Substitutions in a minibinder against a late embryogenesis abundant protein

The target is a late embryogenesis abundant protein from Flavobacteriales, or possibly one domain of it: MIKQLFTYTYIVILINSMCLSCSKPVDFDQVNDLEITPVMESSLVYLNQPATSFLNDGNQISTVQDYVQVQFFNSDFIVDNLVKAEFVFETTNSINSGFQVKVDFLDVNSQLQHSFSFLVEASTNNLNTTSNFTEVFQDNTLLALKNTSMLVFTLKMLSGTPVTQNTVGYVSLKSKGVFYFNIDADL

Its site spans several β-strands, nearby loops and a helical stretch.

The 86-residue binder starts as: MKRYRLGKPSDSPIPTEPPPDALSAEAEKEGDVYVVTFEYENGEVVEIEGSEREAEFIIEQFENYRKKREKGPQFYFPPYFKVEEV

In silico complex, binder last:
């Protein structure tokens, strides 16, 4: 009984909004075809760091960090229509040390909204070693993503063979975002 | 050139490099479907077919991209919709 009342009220509001808000005639037989659920992919971040990037004036350093300003996630379209997102990472490492990748999500006031980290496996014998990670944004983490205006990437070298000017190898990262939308014709 | 339609999510490889920028997108009705034609800075042309609602969505996203041009992570409008070959 309560579901029927809400259903009738919702249908009446939809019909009136279509007639009042749209300059084109609306065919009720086509209402179900007006909702779409597209998926969009985009390239995110690409990094390539040779082992010597972890030297400063001949001394080993453990951390490389970079910042990216982003206005995509907090745009009105994304805020209104994005229902899920995935950040998909693939790293390749030929250095005899593991790494931690950390991604921090900051708002316009530099306040932390979300954070995640994942491990990059150390190479054996300088062979390319691939690691994969996916972060999923739903519910509360999706709301945090929608408040984000800056990403901070931190690449930290973990314990392993010391790095020198003669150390060979690299660590690289490629990534994509997968964005799931629900777009209602009445909204 | 191949023609696509909007597809469901699937596992796909991460591109080795960021793709070329899309310069134009135009929609035309072909019989019972709408076809959006994209031209890229490298000269490639891609076609996506769908309903009127789907074509409207694609064009709206392309126009918003062209107007705002975000500088963060590289987001290129088509072929970055999940598509499948027709």
């Amino acid at each position: 009984m309560i579901k029927q009342l809400f259903t009738y009220t919702y249908i009446v509001i939809l019909i009136n909004s279509m007639c009042l808000s749209c300059s084109k005639p609306v065919d009720f037989d086509q209402v179900n075809d007006l909702e779409i659920t597209p998926v969009m992919e985009s390239s995110l971040v690409y990094l390539n760091q040779p082992a010597t990037s972890f030297l400063n004036d001949g001394n080993q350093i453990s951390t490389v960090q970079d910042y990216v300003q982003v206005q995509f996630f907090n745009s009105d379209f994304i805020v209104d229509n994005l229902v899920k997102a995935e950040f998909v990472f693939e790293t390749t490492n030929s250095i005899n040390s593991g790494f931690q990748v950390k991604v921090d999500f900051l708002d316009v006031n530099s306040q932390l909204q979300h954070s995640f980290s994942f491990l990059v496996e150390a190479s054996t014998n300088n062979l390319n070693t691939t690691s994969n990670f996916t972060e999923v944004f739903q519910d509360n983490t999706l709301l945090a993503l929608k408040n984000t205006s800056m990403l901070v990437f931190t690449l930290k070298m973990l314990s392993g063979t010391p790095v020198t000017q003669n150390t060979v190898g690299y660590v690289s990262l490629k990534s994509k975002g997968v964005f799931y939308f629900n777009i209602d014709a009445d909204l | 050139m191949k023609r696509y339609r909007l597809g469901k999510p699937s596992d796909s490889p991460i591109p080795t490099e960021p793709p070329p920028d899309a310069l134009s997108a135009e929609a035309e009705k072909e019989g019972d479907v709408y076809v959006v034609t994209f031209e890229y800075e490298n000269g490639e042309v891609v076609e996506i077919e769908g309903s009127e609602r789907e074509a409207e969505f694609i064009i709206e996203q392309f126009e918003n991209y062209r107007k705002k041009r975000e500088k963060g992570p590289q987001f290129y409008f088509p072929p970055y919709f999940k598509v499948e070959e027709v």

Every structure here, and every gain, loss or tie in binding, is computed rather than measured. Each design modifies the running best, initially the starting sequence.

1. Binder loop residue Thr16 grazes target Tyr46 and Lys174, while binder Gly72 has no lasting contact. Which is predicted to bind more strongly, Thr16Asp with Gly72Phe or the running best? The variant appears stronger, and both substitutions are kept. Asp16 forms a salt bridge with target Lys174, and Phe72 rests against target Gln71. Either the charge pairing or the added surface could be responsible.

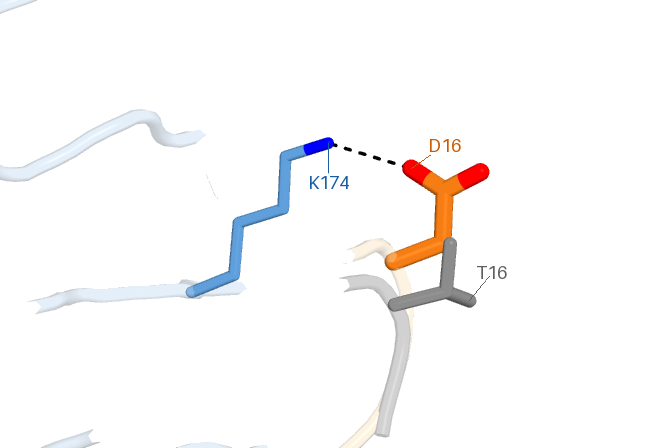
Thr16Asp beside target Lys174, with the old side chain gray, the new one orange and the target residue blue. In every panel, a dashed line is a polar contact in that particular model; the description keeps to bonds found in a majority of the models.

2. In a binder loop, Pro13 skims target Lys176, and Ile14 nestles among target Val88, Phe89 and Lys174 to Lys176. Would Pro13Ile with Ile14Gln be preferred? No, the running best is predicted to bind far better. The variant cannot be placed reliably, so its contacts are unknown. A polar amide may suit this niche poorly, and losing proline may loosen the loop.

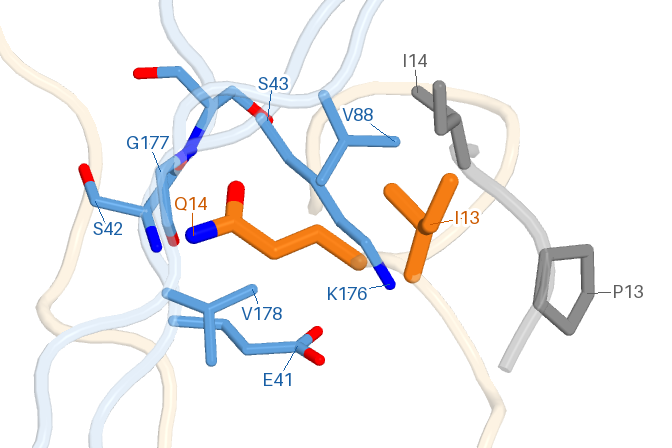
Pro13Ile and Ile14Gln, overlaid on the earlier pose, near target Glu41, Val88 and Lys176.

3. Binder loop residue Val83 makes no consistent contact with the target. What is the effect of Val83Leu? It is neutral: predicted binding is about the same, and valine stays. Leucine also finds no steady partner in this pose, which probably explains the tie.

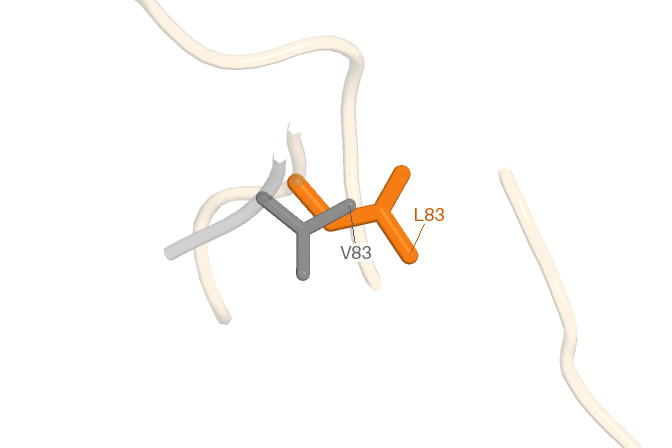
Val83Leu, with no target residue near enough to draw.

4. Binder Tyr34, on a strand, has no stable contact, while binder loop residue Phe81 leans on target Met40. Will the target be held less tightly after Tyr34Val and Phe81Leu? Yes, predicted binding weakens, and both are dropped. Leu81 still meets target Met40, and Val34 just brushes target Val26. Leucine may cover methionine less well than a ring does, or losing tyrosine may unsettle the binder's fold.

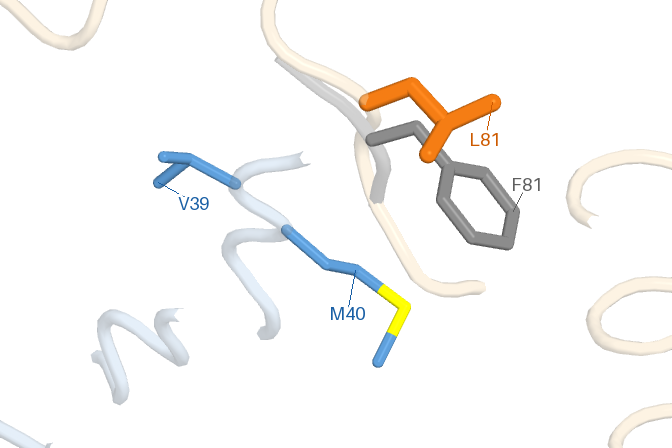
Phe81Leu beside target Val39 and Met40.

5. Binder Asp16 pairs with target Lys174, and binder Pro18 lies against target Tyr46. Is it true that Asp16Thr with Pro18Glu would leave binding unaffected? No, predicted binding drops sharply, and neither is kept. Thr16 touches target Lys174 without a salt bridge, and Glu18 finds no partner. The pose shifts, and binder Pro15 loses its backbone hydrogen bond to target Tyr46. Weakening two neighbouring attachments probably loosens this loop.

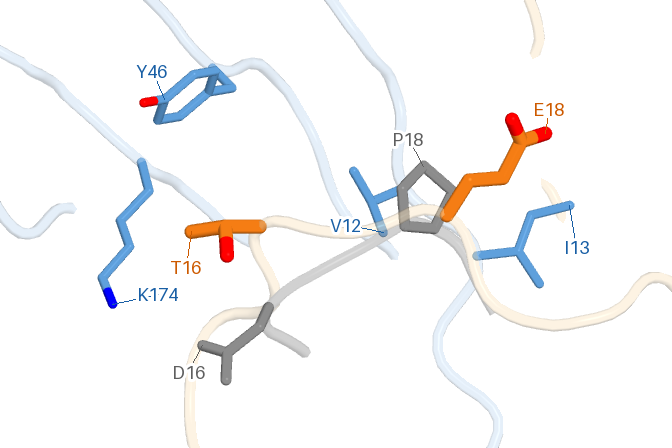
Asp16Thr and Pro18Glu near target Tyr46 and Lys174, with the old binder overlaid on the new pose.

6. Binder Ile14 occupies its niche by target Val88, and Glu54, on the binder's helix, touches target Ile36. Does Ile14Met with Glu54Asp leave binding unchanged? No, computed binding falls steeply, and both are discarded. No trustworthy pose emerges. Flexible methionine may fit less well than branched isoleucine, or aspartate may reach too little and weaken the helix.

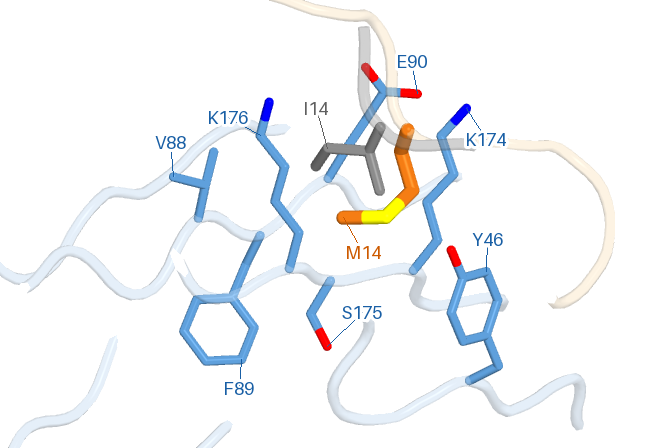
Ile14Met, overlaid on the earlier pose, among target Val88, Phe89, Lys174 and Lys176.

7. Binder helix residue Arg53 contacts target Val31, Leu34 and Ile36 and hydrogen-bonds to the target backbone at Leu34 and Asp184. Binder loop residue Phe77 sits against target Ser43. Which ranks higher, Arg53Tyr with Phe77Met or the running best? The running best is predicted to bind more strongly and stays. In a shifted pose, Tyr53 meets target Ile183 without those hydrogen bonds, and Met77 hardly reaches target Ser43. Either loss could matter.

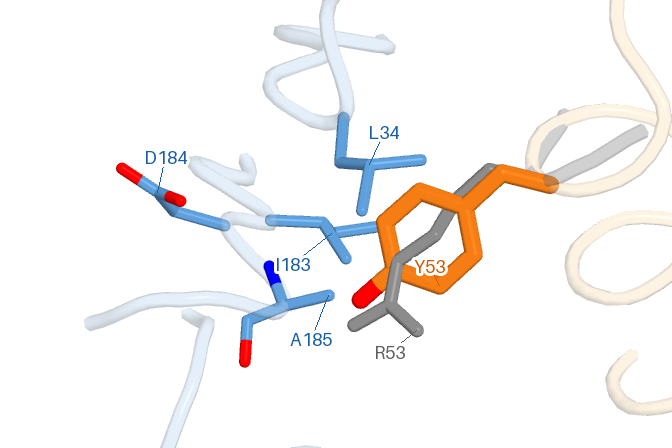
Arg53Tyr near target Leu34, Ile183 and Asp184, with the old binder overlaid on the new pose.

8. Binder Glu54 places a charged side chain against nonpolar target Ile36. Would Glu54Phe be preferred for engaging the target? Yes, it is predicted to bind better and becomes the running best. The binder takes a different pose, with Phe54 against target Phe77 and Leu187. An aromatic ring plausibly suits this hydrophobic patch better than a carboxylate would.

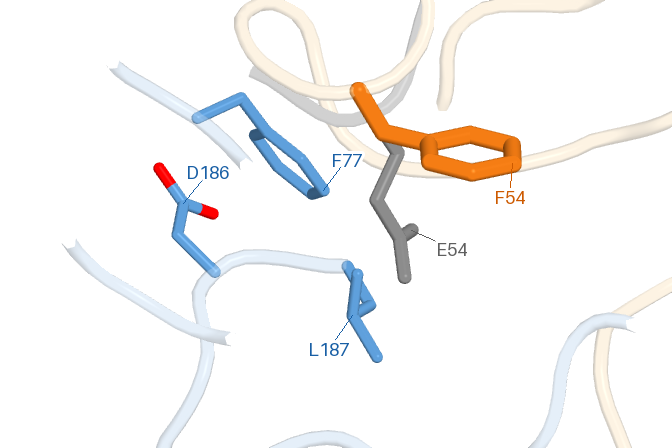
Glu54Phe near target Phe77, Asp186 and Leu187, with the old binder overlaid on the new pose.

9. Binder Phe54 now touches target Phe77 and Leu187. How does Phe54Ile affect binding? Very unfavourably: predicted binding suffers greatly, so phenylalanine stays. Ile54 meets target Ile183 instead, and the pose shifts. Binder Leu6 leaves target Met40 and Leu187, and binder Ser51 loses its hydrogen bond to the backbone of target Asp186. Hydrophobicity alone seems insufficient without the ring's reach and shape.

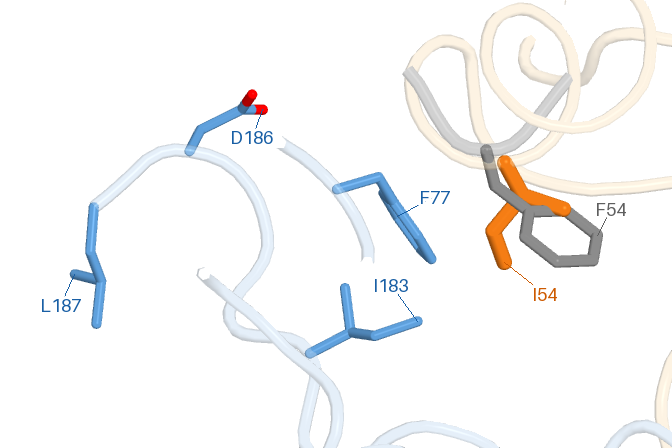
Phe54Ile among target Phe77, Ile183, Asp186 and Leu187.

10. Binder Ile14 still spans target Val88, Phe89 and Lys174 to Lys176. Will the target be bound less tightly after Ile14Ala? Yes, modelled binding is weaker, and isoleucine stays. The pose shifts, and Ala14 retains the latter stretch but loses target Val88, Phe89 and a backbone hydrogen bond to target Lys174. A methyl group is probably too small to fill the niche.

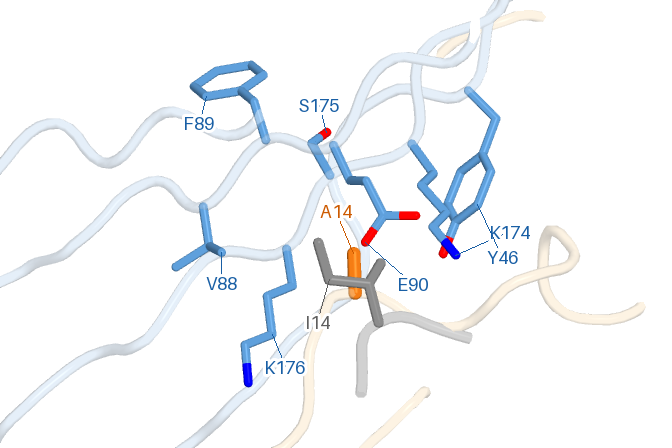
Ile14Ala among target Val88, Phe89, Lys174, Ser175 and Lys176.

11. Neither binder loop residue Asn42 nor binder helix residue Phe62 steadily touches the target. Would Asn42His with Phe62Lys leave binding unaffected? Yes, predicted binding is essentially unaffected, and neither is kept. The new side chains also lack target partners, which likely explains the tolerance.

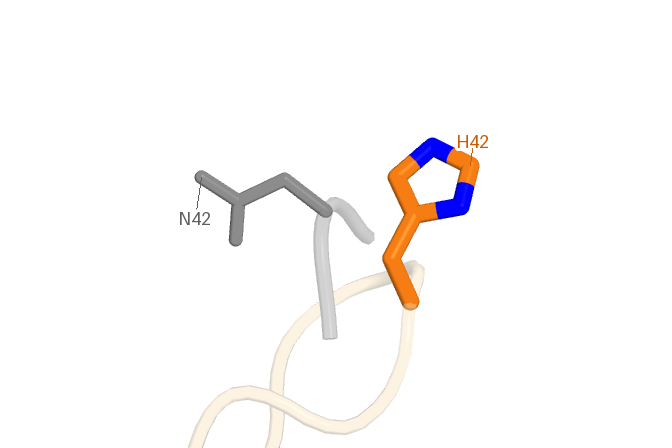
Asn42His, with the old binder overlaid on the new pose and no target residue near enough to draw.

12. Binder loop residue Gln74 hydrogen-bonds to target Asp66. Does Gln74Phe leave binding unchanged? Yes, computed binding is much the same, and glutamine stays. Phe74 enters a hydrophobic cluster including target Leu44, Val45, Val68 and Phe73. However, the hydrogen bond disappears and the pose shifts, with binder Phe75 leaving target Val45 and Val68. The new packing may merely replace what is lost.

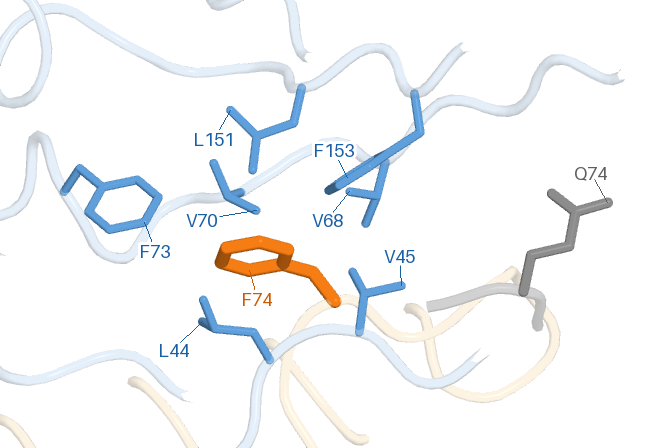
Gln74Phe among target Leu44, Val45, Val68 and Phe73, with the old binder overlaid on the new pose.

13. Binder helix residue Lys68 hydrogen-bonds to target Gln71, while binder Val83 still lacks a partner. Which is expected to bind more strongly, Lys68Asn with Val83Leu or the running best? The variant appears stronger, and both are carried forward. In a shifted pose, Asn68 hydrogen-bonds to target Gln71 and the backbone of target Gln69, as a short amide is well suited to do. Leu83 now reaches target Met40. Leucine's tie in design 3 belongs to an earlier pose, so either substitution may contribute here.

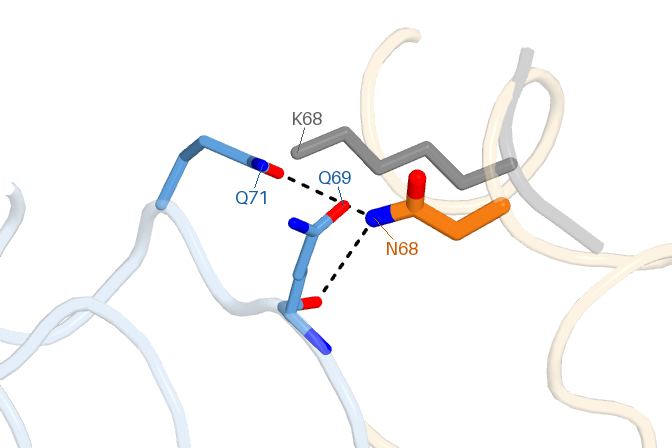
Lys68Asn beside target Gln69 and Gln71.

14. Binder Arg53 now lies along target Phe77 and forms a salt bridge with target Asp80. Would Arg53Tyr be preferred? No, neither is predicted to bind better, and arginine stays. Tyr53 rests against target Asp76 and Phe77, hydrogen-bonding to their backbone and to target Asp80. These contacts probably offset the lost salt bridge.

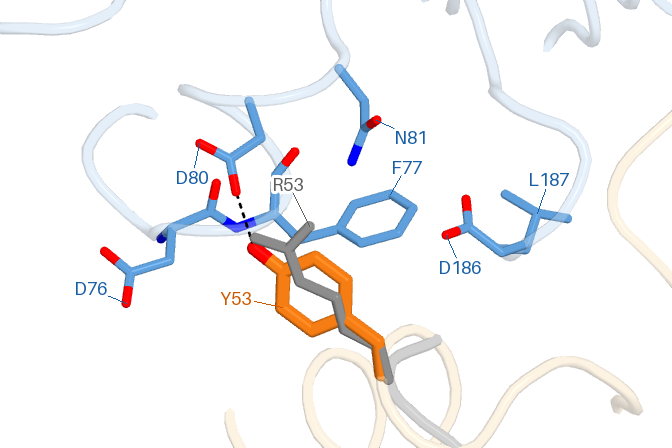
Arg53Tyr near target Asp76, Phe77 and Asp80.

15. Binder Pro15 makes a backbone hydrogen bond to target Tyr46. Binder helix residue Gln61 touches target Phe72 and hydrogen-bonds to the backbone of target Gln71. What is the effect of Pro15Tyr with Gln61Ile? It is unfavourable: predicted binding suffers, and both are dropped. Tyr15 keeps its backbone bond, while Ile61 keeps only the packing. The pose shifts, and binder Ile14 loses its backbone bond to target Lys174. A looser loop or the missing amide could be responsible.

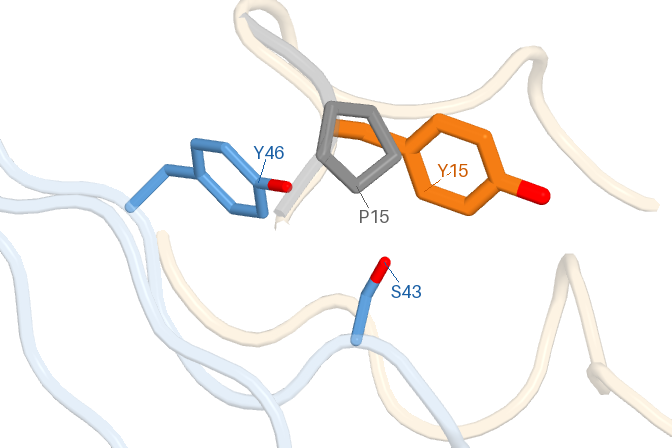
Pro15Tyr beside target Ser43 and Tyr46.

The overall best is design 13, predicted to bind far better than the start. It carries Thr16Asp, Glu54Phe, Lys68Asn, Gly72Phe and Val83Leu: MKRYRLGKPSDSPIPDEPPPDALSAEAEKEGDVYVVTFEYENGEVVEIEGSERFAEFIIEQFENYRKNREKFPQFYFPPYFKLEEV

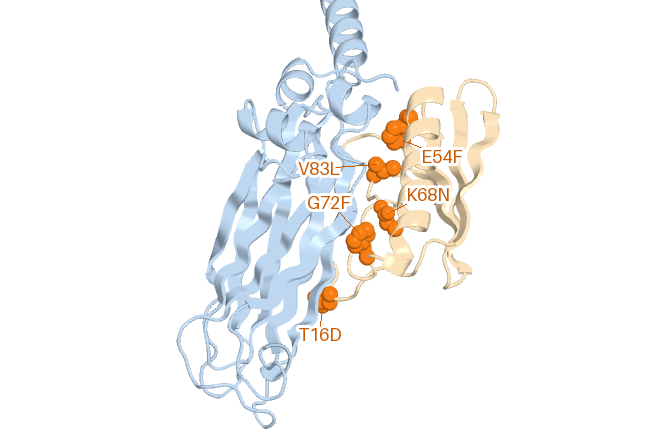
The final complex, with the target pale blue, the binder pale orange and side chains that differ from the start as orange spheres.

The predictions most clearly favour an aromatic ring at binder position 54, against target Phe77, and isoleucine at binder position 14, between target Val88 and Lys174 to Lys176. Single substitutions support both.

Paired substitutions give less certain support elsewhere. In the binder's loops, they favour an acid at 16 for target Lys174, prolines at 15 and 18 beside target Tyr46, phenylalanine at 72 along target Tyr67 to Gln69, and Phe81 and Leu83 around target Met40. On the binder's helix, they favour amides at 61 and 68 that hydrogen-bond to target Gln71 and Gln69.

In the final pose, binder position 53 accepts arginine or tyrosine facing target Asp80, while extra hydrophobic bulk at binder position 74 offers no predicted gain where tested. The predictions advise against shrinking binder Ile14, trading the ring at binder position 54 for isoleucine, or giving up hydrogen bonds and salt bridges without replacing them.